# Shaping a nanobody against a SnoaL-like domain

A tryptophan on a β-strand is the landmark of a surface patch on our target, a SnoaL-like domain-containing protein from Actinomycetota. The binder is a 124-residue nanobody with three variable loops, CDR1 to CDR3. Structures and binding outcomes alike are computed predictions, not measurements.

Target sequence: MKFDKTDEFAADWKSMPIDHRRIFRSLMPVFNAACAAYISDSGRQWPASLRVKPMINTNGLWEMTWSFSGPDGRATFEFVQIDGETAVRWRRIGRHGIYQNP

Starting nanobody: QVQLVESGGGLVQPGGSLRLSCAASGFQVHLGNYGWFRQDPGKEREFVAALIAGGTGAAYADSVKGRFTISRDNAKNTLYLQMNNPKPEDTAVYYCARITYLTGNGSTVKVDYWGQGTQVTVSS

This is the structural model for those sequences.
């Protein structure tokens, strides 16, 4: 499955501790499989551990939440078209403050 | 790549019912926010109803609450507007749209794809 990212995501990423980056990367196999299934079939459920849901007061933005050891991590993403295929564009990553500009 | 094609418009009597359909291609309707707008000649398009991505959440303009119902069939990739108890004031061209920004009550809405529209006429 293809992915893209915003400049804001790239900056957010650089500001994260290395072990938080590693945790996010470790979620990607489960996220990619669940996301591909959901794109094809709206009846497929997201894994409870990823806490994926649409953001109500935004324009087709989605969020994913997970636990770092302590505070929850969170990321925002949207669905885009890349080469005629539905793909994910990551918008922000970090903590609760990203919701001010998701 | 997104196409939105409306159908089901026509003439309806006050108090009757009509169902509009919007067949989508290029995007799956459960992945984004989609809605219906309408336009009288010489006026700006006004928000009617929207469905929120992923779930069954909906927003409605105050003028249609309790009378119109928005829904979707994900297997057919199709959005619907059920128009019950239509009034002459509901006469308009109805547009299906992909919504890129929506406040919870529909007071601010931005659209990046419009359908071609279908005429609904409510006559006495």
């Amino acid at each position: 499955m293809k992915f893209d990212k915003t400049d804001e995501f790239a900056a957010d990423w650089k500001s994260m501790p290395i072990d938080h980056r590693r945790i996010f990367r470790s979620l990607m196999p489960v996220f990619n499989a669940a996301c591909a299934a959901y794109i094809s079939d709206s009846g497929r459920q997201w894994p409870a551990s990823l806490r994926v849901k649409p953001m109500i007061n935004t324009n087709g933005l989605w969020e994913m939440t997970w636990s770092f050891s302590g505070p929850d991590g969170r990321a925002t993403f949207e669905f885009v078209q890349i080469d005629g295929e539905t793909a994910v564009r990551w918008r922000r990553i970090g903590r609760h403050g990203i919701y001010q500009n998701p | 790549q997104v196409q939105l094609v409306e159908s089901g418009g026509g003439l309806v009597q006050p108090g009757g019912s009509l169902r509009l359909s919007c067949a989508a291609s290029g995007f799956q309707v459960h992945l984004g926010n989609y809605g219906w707008f309408r336009q009288d000649p010489g006026k700006e398009r006004e928000f009617v109803a929207a469905l929120i991505a992923g779930g069954t959440g909906a927003a409605y303009a105050d003028s249609v609450k309790g009378r119109f119902t928005i829904s979707r069939d994900n297997a057919k990739n199709t959005l619907y507007l059920q128009m019950n108890n239509p009034k002459p004031e509901d006469t308009a061209v109805y547009y299906c749209a992909r919504i890129t920004y929506l406040t919870g009550n529909g007071s601010t809405v931005k659209v990046d794809y419009w359908g071609q529209g279908t005429q609904v006429t409510v006559s006495s």

Numbering runs sequentially along each chain, without an antibody scheme. Residues belong to the binder unless marked as the target's. Each design modifies the best design so far, and its swaps carry forward only if it improves on it.

## Design 1: H30R and A53P

These swaps fall in CDR1 and CDR2. The starting nanobody has no reliable placement, so the old residues have no known partners. The predicted hold on the target becomes looser. The placement stays uncertain, leaving no contacts to explain why.

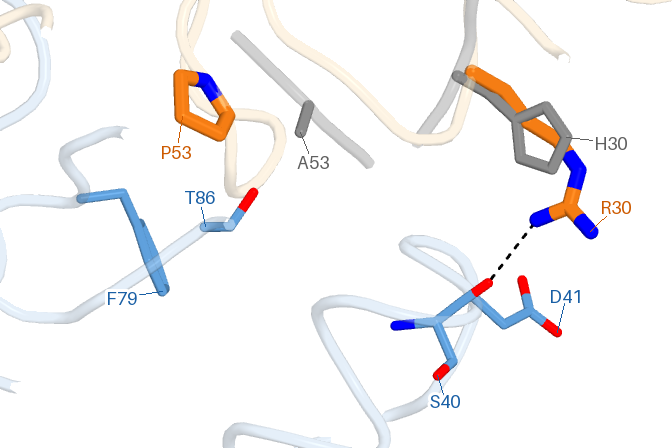
H30R and A53P near target S40, D41, F79 and T86, with old side chains gray, new ones orange and target residues blue. Dashes in these pictures mark polar contacts in a single prediction; the text follows the consensus of the predictions, so the two can differ.

## Design 2: Q28K, T100R and S107R

Positive charges replace one CDR1 and two CDR3 residues, again without known partners. According to the model, binding increases, and the swaps are kept. A credible pose emerges: R100 rests against target N59 and hydrogen-bonds to it through its backbone, plausibly anchoring CDR3. K28 grazes target I39, while R107 has no lasting contact.

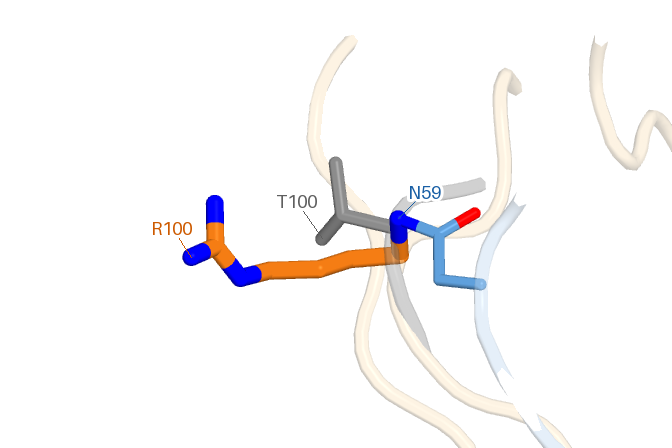
T100R beside target N59.

## Design 3: A53L, G54W and L102Y

In CDR2, A53 packs against target W62, and G54 brushes target Y38, P54 and W62. In CDR3, L102 skims target N57 and T58. The prediction flags a large affinity loss. No dependable pose remains, perhaps because the bulkier CDR2 cannot fit beside the tryptophan.

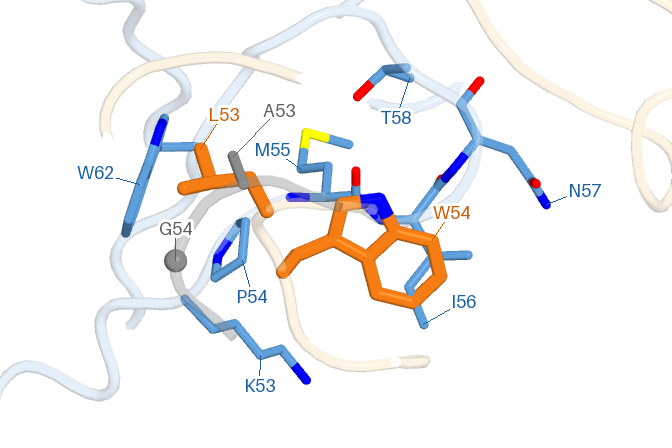
G54W and A53L overlaid on the earlier pose, near target K53 to T58 and W62.

## Design 4: F27L and L31M

Both sit in CDR1. F27 lies against target F79 and Q81, while L31 contacts target Y38 and F79 and hydrogen-bonds through its backbone to target W62. The complex is expected to weaken greatly. The pose becomes uncertain although both replacements are hydrophobic, suggesting that this aromatic patch selects for shape too.

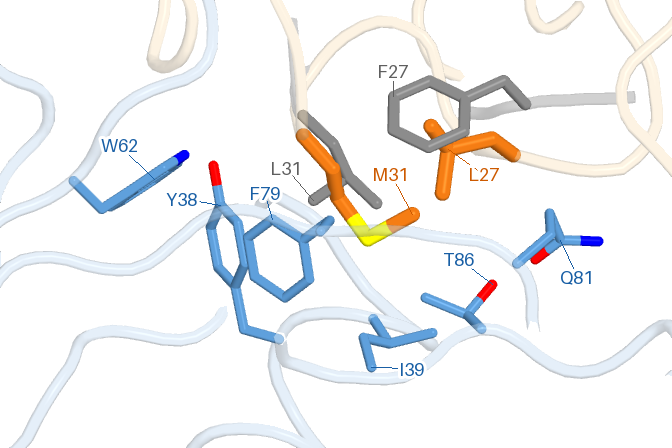
L31M and F27L among target Y38, I39, W62, F79, Q81 and T86.

## Design 5: L31E, I99M and Y101H

L31 occupies that aromatic patch. In CDR3, the I99 backbone bonds to target N59, and Y101 lightly touches target N57 and N59. The variant shows a steep loss in computed affinity and has no clear placement. Burying a glutamate among nonpolar rings is a likely cost.

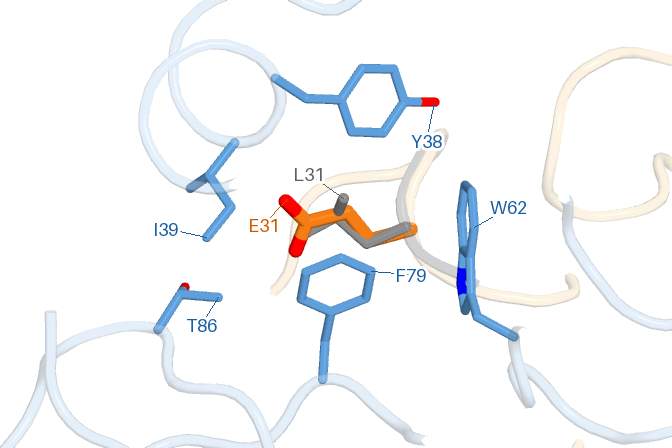
L31E overlaid on the earlier pose, near target Y38, I39, W62, F79 and T86.

## Design 6: I52H and T103S

I52 in CDR2 has no steady partner, and T103 in CDR3 just reaches target N57. The modelled grip tightens, so both swaps stay. H52 now brushes target I56, S103 keeps the light contact, and R100 loses a backbone hydrogen bond to target N59. These changes do not readily explain the gain.

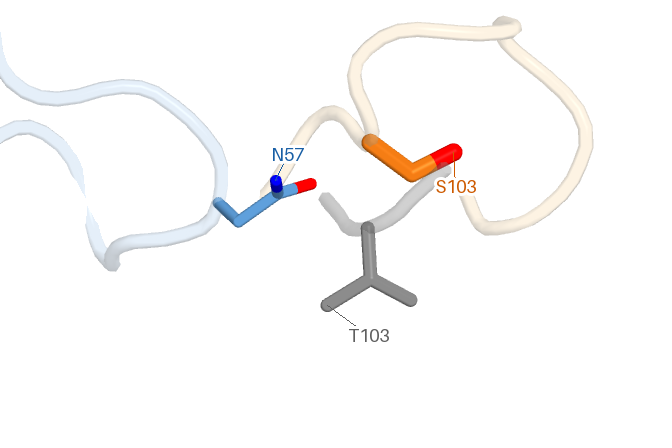
T103S beside target N57.

## Design 7: F27M, R100L and G104F

F27 packs against target F79 and Q81, R100 skims target T58 to G60, and the backbone of G104 in CDR3 bonds to target N57. The model predicts decreased binding. M27 loses its contacts, L100 only grazes target N59, and F104 gives up the hydrogen bond. Either the lost ring packing or the lost bond could be responsible.

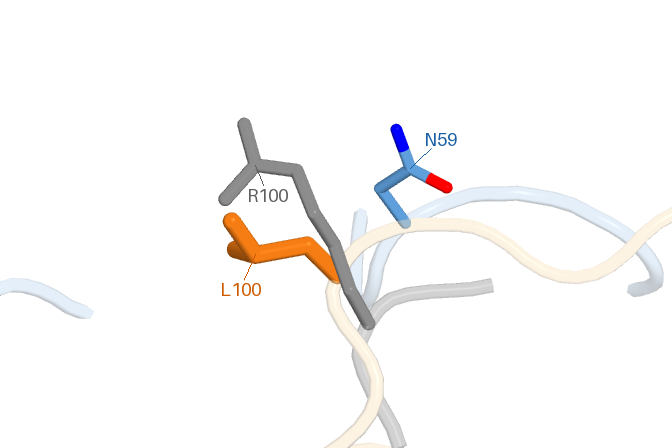
R100L beside target N59.

## Design 8: A53P and N105D

A53 rests on target W62, while N105 in CDR3 has no regular contact. Predicted affinity is about the same, so neither swap is kept. P53 fits against target G60 and W62, and D105 finds no partner. Hydrogen bonds appear from R98 to the target F79 backbone and from the L102 backbone to target N59, but extra contacts need not bring a net gain.

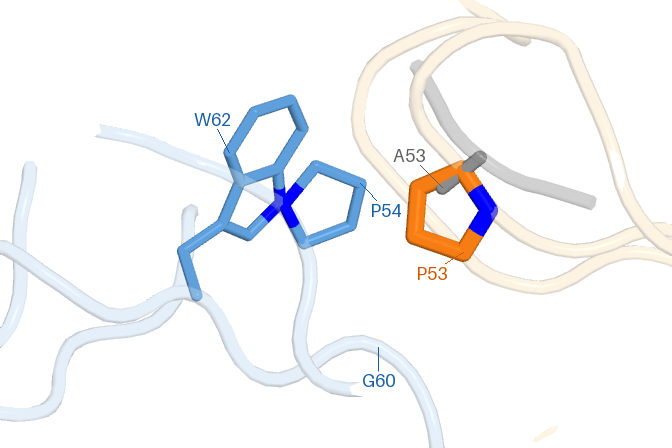
A53P near target P54, G60 and W62.

## Design 9: G32A, G57P and Y101Q

G32 in CDR1 and G57 in CDR2 lack stable contacts, whereas Y101 lies against target N57 and T58. The complex is expected to stay much as it was, and the swaps are dropped. A32 remains unengaged, P57 meets target I56, and Q101 packs on target N59. A ring at 101 seems dispensable.

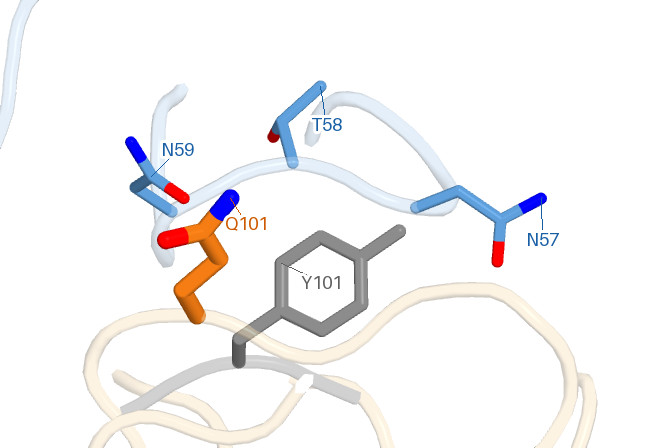
Y101Q near target N57, T58 and N59.

## Design 10: H30R, L31F, Y101L and L102Q

H30 hydrogen-bonds to the target Y38 backbone and rests against target Y38 and S42. L31 nestles among target Y38, I39 and F79. Y101 contacts target N57 and T58, and L102 grazes the former. Computed affinity falls sharply, and no reliable pose survives. Two larger side chains may overcrowd the CDR1 contact.

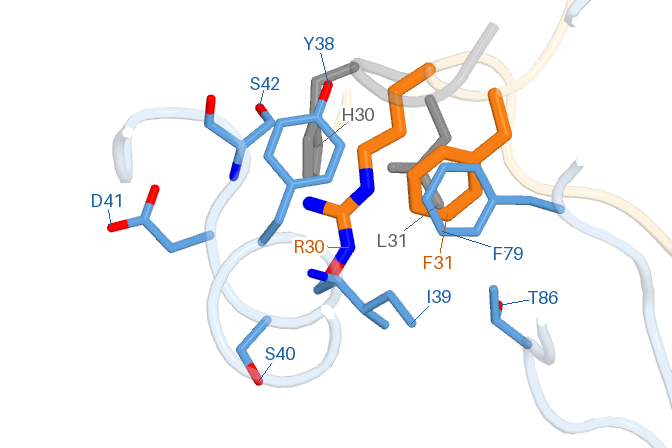
L31F and H30R near target Y38 to S42, F79 and T86.

## Design 11: G32A, A53P, T56G and R98D

Of these, only A53 has a steady partner, target W62; T56 lies in CDR2 and R98 in CDR3. The predicted hold is tighter, and all the swaps carry forward. P53 adds packing on target G60, while the others still make no lasting contact. Elsewhere, V2 meets target Q81, F27 meets target T86, and R100 forms a salt bridge with target E78. Since G32A and A53P appeared in neutral designs, an indirect effect of T56G or R98D is plausible.

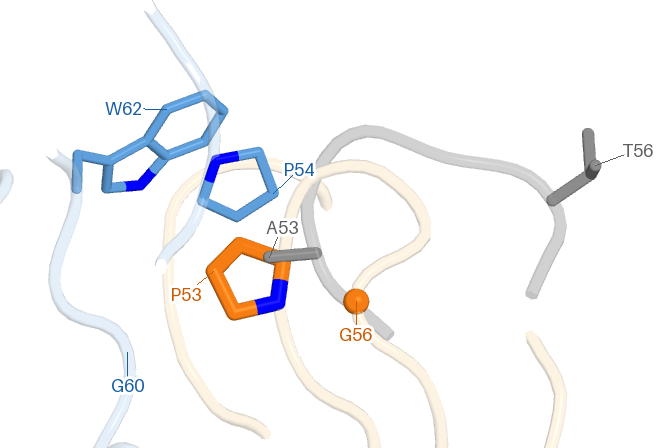
A53P and T56G with target P54, G60 and W62.

## Design 12: G26A, L31I and Y101N

The backbone of G26 in CDR1 bonds to target Q81. L31 fills the aromatic patch and bonds to target W62, and Y101 brushes target N59. In the model, binding decreases. The pose shifts, and N101 gains hydrogen bonds to target N59, E78 and R89. However, A26 and I31 lack their predecessors' bonds, P53 leaves target W62, and the R100 salt bridge breaks. Those losses apparently outweigh the gains.

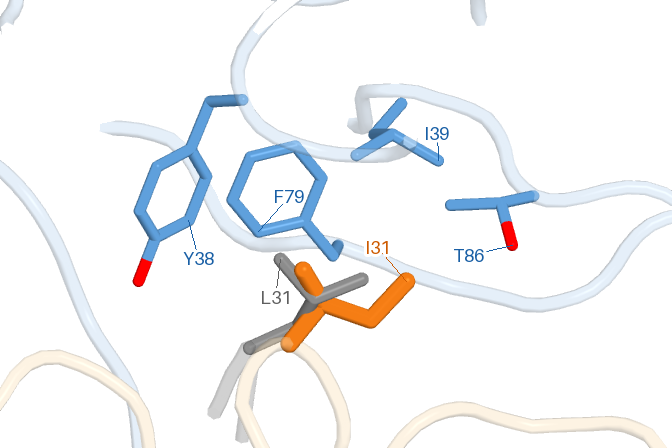
L31I among target Y38, I39, F79 and T86.

## Design 13: N33I, P53R and Y101F

N33 in CDR1 skims target T58 to G60, P53 sits against target G60 and W62, and Y101 grazes target N59. The prediction points to a severe affinity loss, with no trustworthy pose. Like leucine earlier, arginine may be too large for position 53, and isoleucine cannot offer asparagine's side-chain hydrogen bonds.

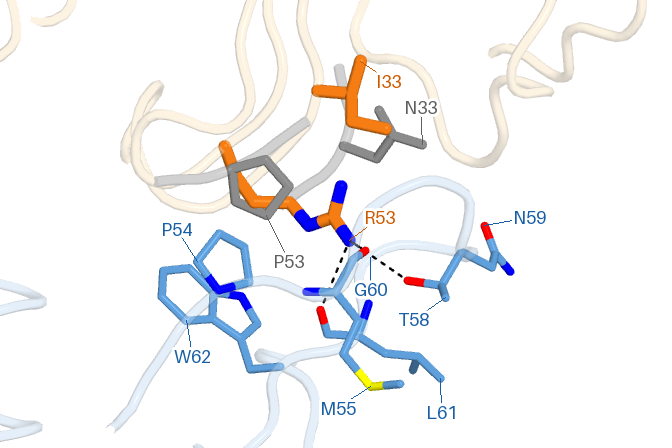
P53R and N33I near target P54, M55 and T58 to W62.

## Design 14: V29L, I99Q and Y113N

V29 in CDR1 and I99 and Y113 in CDR3 have no persistent contacts. The complex is expected to strengthen, making this the best design so far. Only Q99 engages directly, against target N59. N33 now bonds to the target T58 backbone and packs on target G60, and H52 settles on target I56. A better fit along this target loop probably offsets the loss of P53's contact with target G60 and L102's bond to target N59.

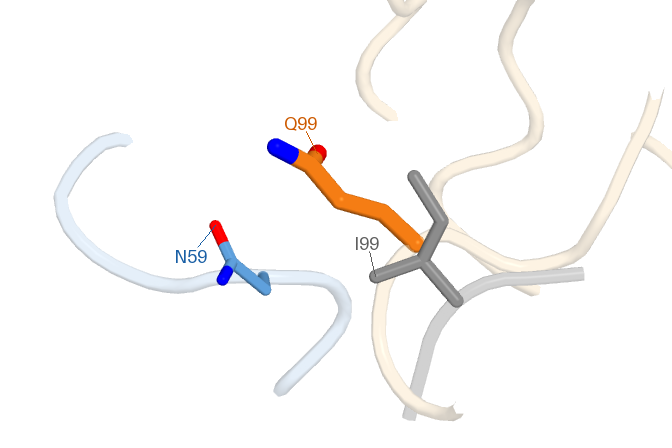
I99Q beside target N59.

## Design 15: H30Q and R100K

H30 contacts target Y38 and S42. R100 packs on target N59, pairs with target E78 and bonds to the target F79 backbone. Computed affinity drops heavily. Q30 preserves the histidine's contacts, but K100 makes only a backbone bond to target N59, and N33, H52 and Q99 lose packing. Lysine is the likelier cause: it has the charge but lacks arginine's broad, multiply bonding tip.

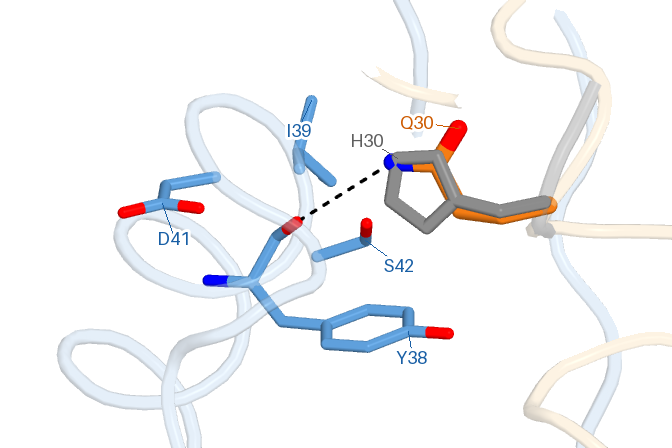
H30Q near target Y38, I39, D41 and S42.

## Design 16: K28Q, H30R and H52V

K28 brushes target I39 and S40, H30 bonds to the target Y38 backbone, and H52 leans on target I56. The modelled hold becomes far looser, and the placement is unresolved. Every design containing H30R has fared worse, hinting that arginine fits poorly here, though it never comes alone.

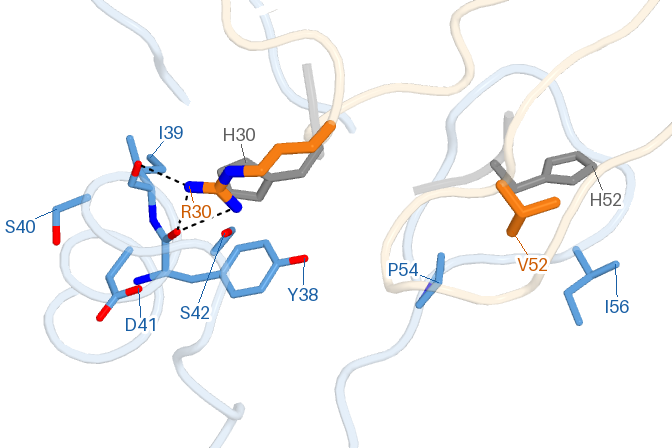
H30R and H52V with target Y38 to S42, P54 and I56.

## Design 17: A32G and H52R

A32 has no steady partner, and H52 packs against target I56. According to the model, binding decreases greatly. R52 keeps that packing and adds a bond to the target I56 backbone, and G32 remains unengaged. Yet N33 loses its bond to target T58 and its packing on target G60. A more flexible CDR1 or a longer side chain at 52 may unseat it.

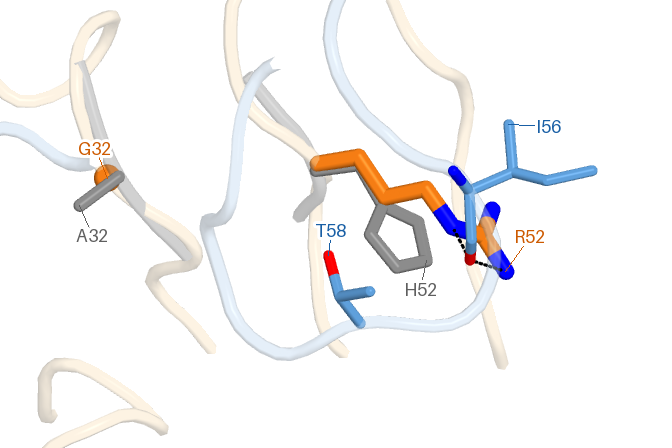
H52R and A32G with target I56 and T58.

## Design 18: Y101Q and N105D

Neither CDR3 residue now has a consistent contact. The prediction signals an affinity gain, and both swaps are kept. Q101 stays unengaged, but D105 forms a salt bridge with target R91, the likely benefit. D105 found no partner in design 8, so its value seems to depend on the surrounding swaps.

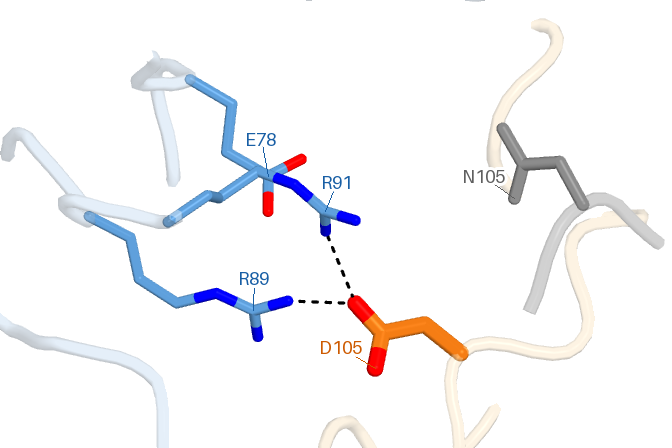
N105D near target E78, R89 and R91, with the earlier binder overlaid on the new pose.

## Design 19: L31P and G56N

L31 packs among target Y38, I39 and F79 and bonds through its backbone to target W62; G56 grazes target I56. The complex is expected to be much weaker, and no convincing pose remains. Proline restricts the backbone and lacks an amide hydrogen, so it may distort this part of CDR1.

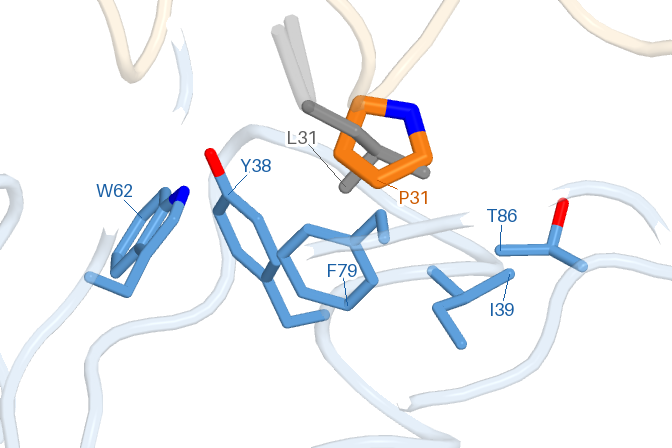
L31P among target Y38, I39, W62, F79 and T86.

## What this target wants from a binder

Design 18 is the best overall, with a confidently modelled interface and far better predicted binding than the start.

Its sequence: QVQLVESGGGLVQPGGSLRLSCAASGFKLHLANYGWFRQDPGKEREFVAALHPGGGGAAYADSVKGRFTISRDNAKNTLYLQMNNPKPEDTAVYYCADQRQLSGDGRTVKVDNWGQGTQVTVSS

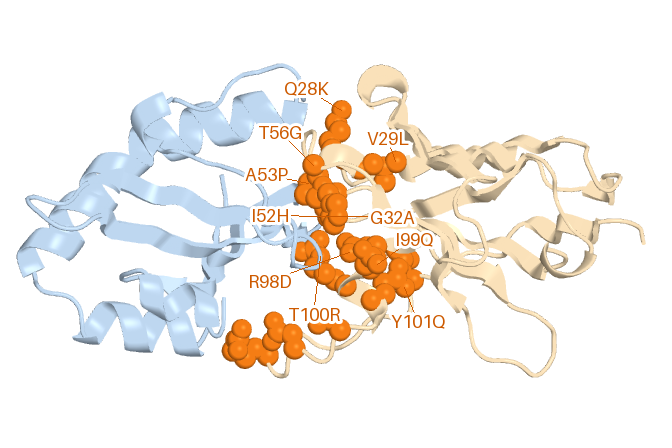
The final complex, with the target pale blue, the binder pale orange and side chains that differ from the start as orange spheres.

Because the swaps always come in groups, preferences at single positions are inferences. In CDR1, the predictions favor an aromatic F27 against target F79 to Q81 and leucine at 31 among target Y38, I39 and F79. They also favor glycine at 26, bonding to target Q81, and histidine at 30, bonding to target Y38. Framework residues V2 and N74 add contacts with target Q81 and S42, respectively.

Along the target's P54 to W62 stretch, the predictions favor a compact alanine or proline at 53, histidine at 52, and polar N33 and Q99. CDR3 supplies complementary charges: R100 pairs with target E78, D105 with target R91, and R107 with target E8, although R107 also lies near the like charges of target R89 and R91.

The predictions argue against replacing F27, L31 or R100, even with similar residues, against bulk at 53 and 54, and against arginine at 30 or 52. They disfavor new hydrogen bonds that come at the expense of established contacts.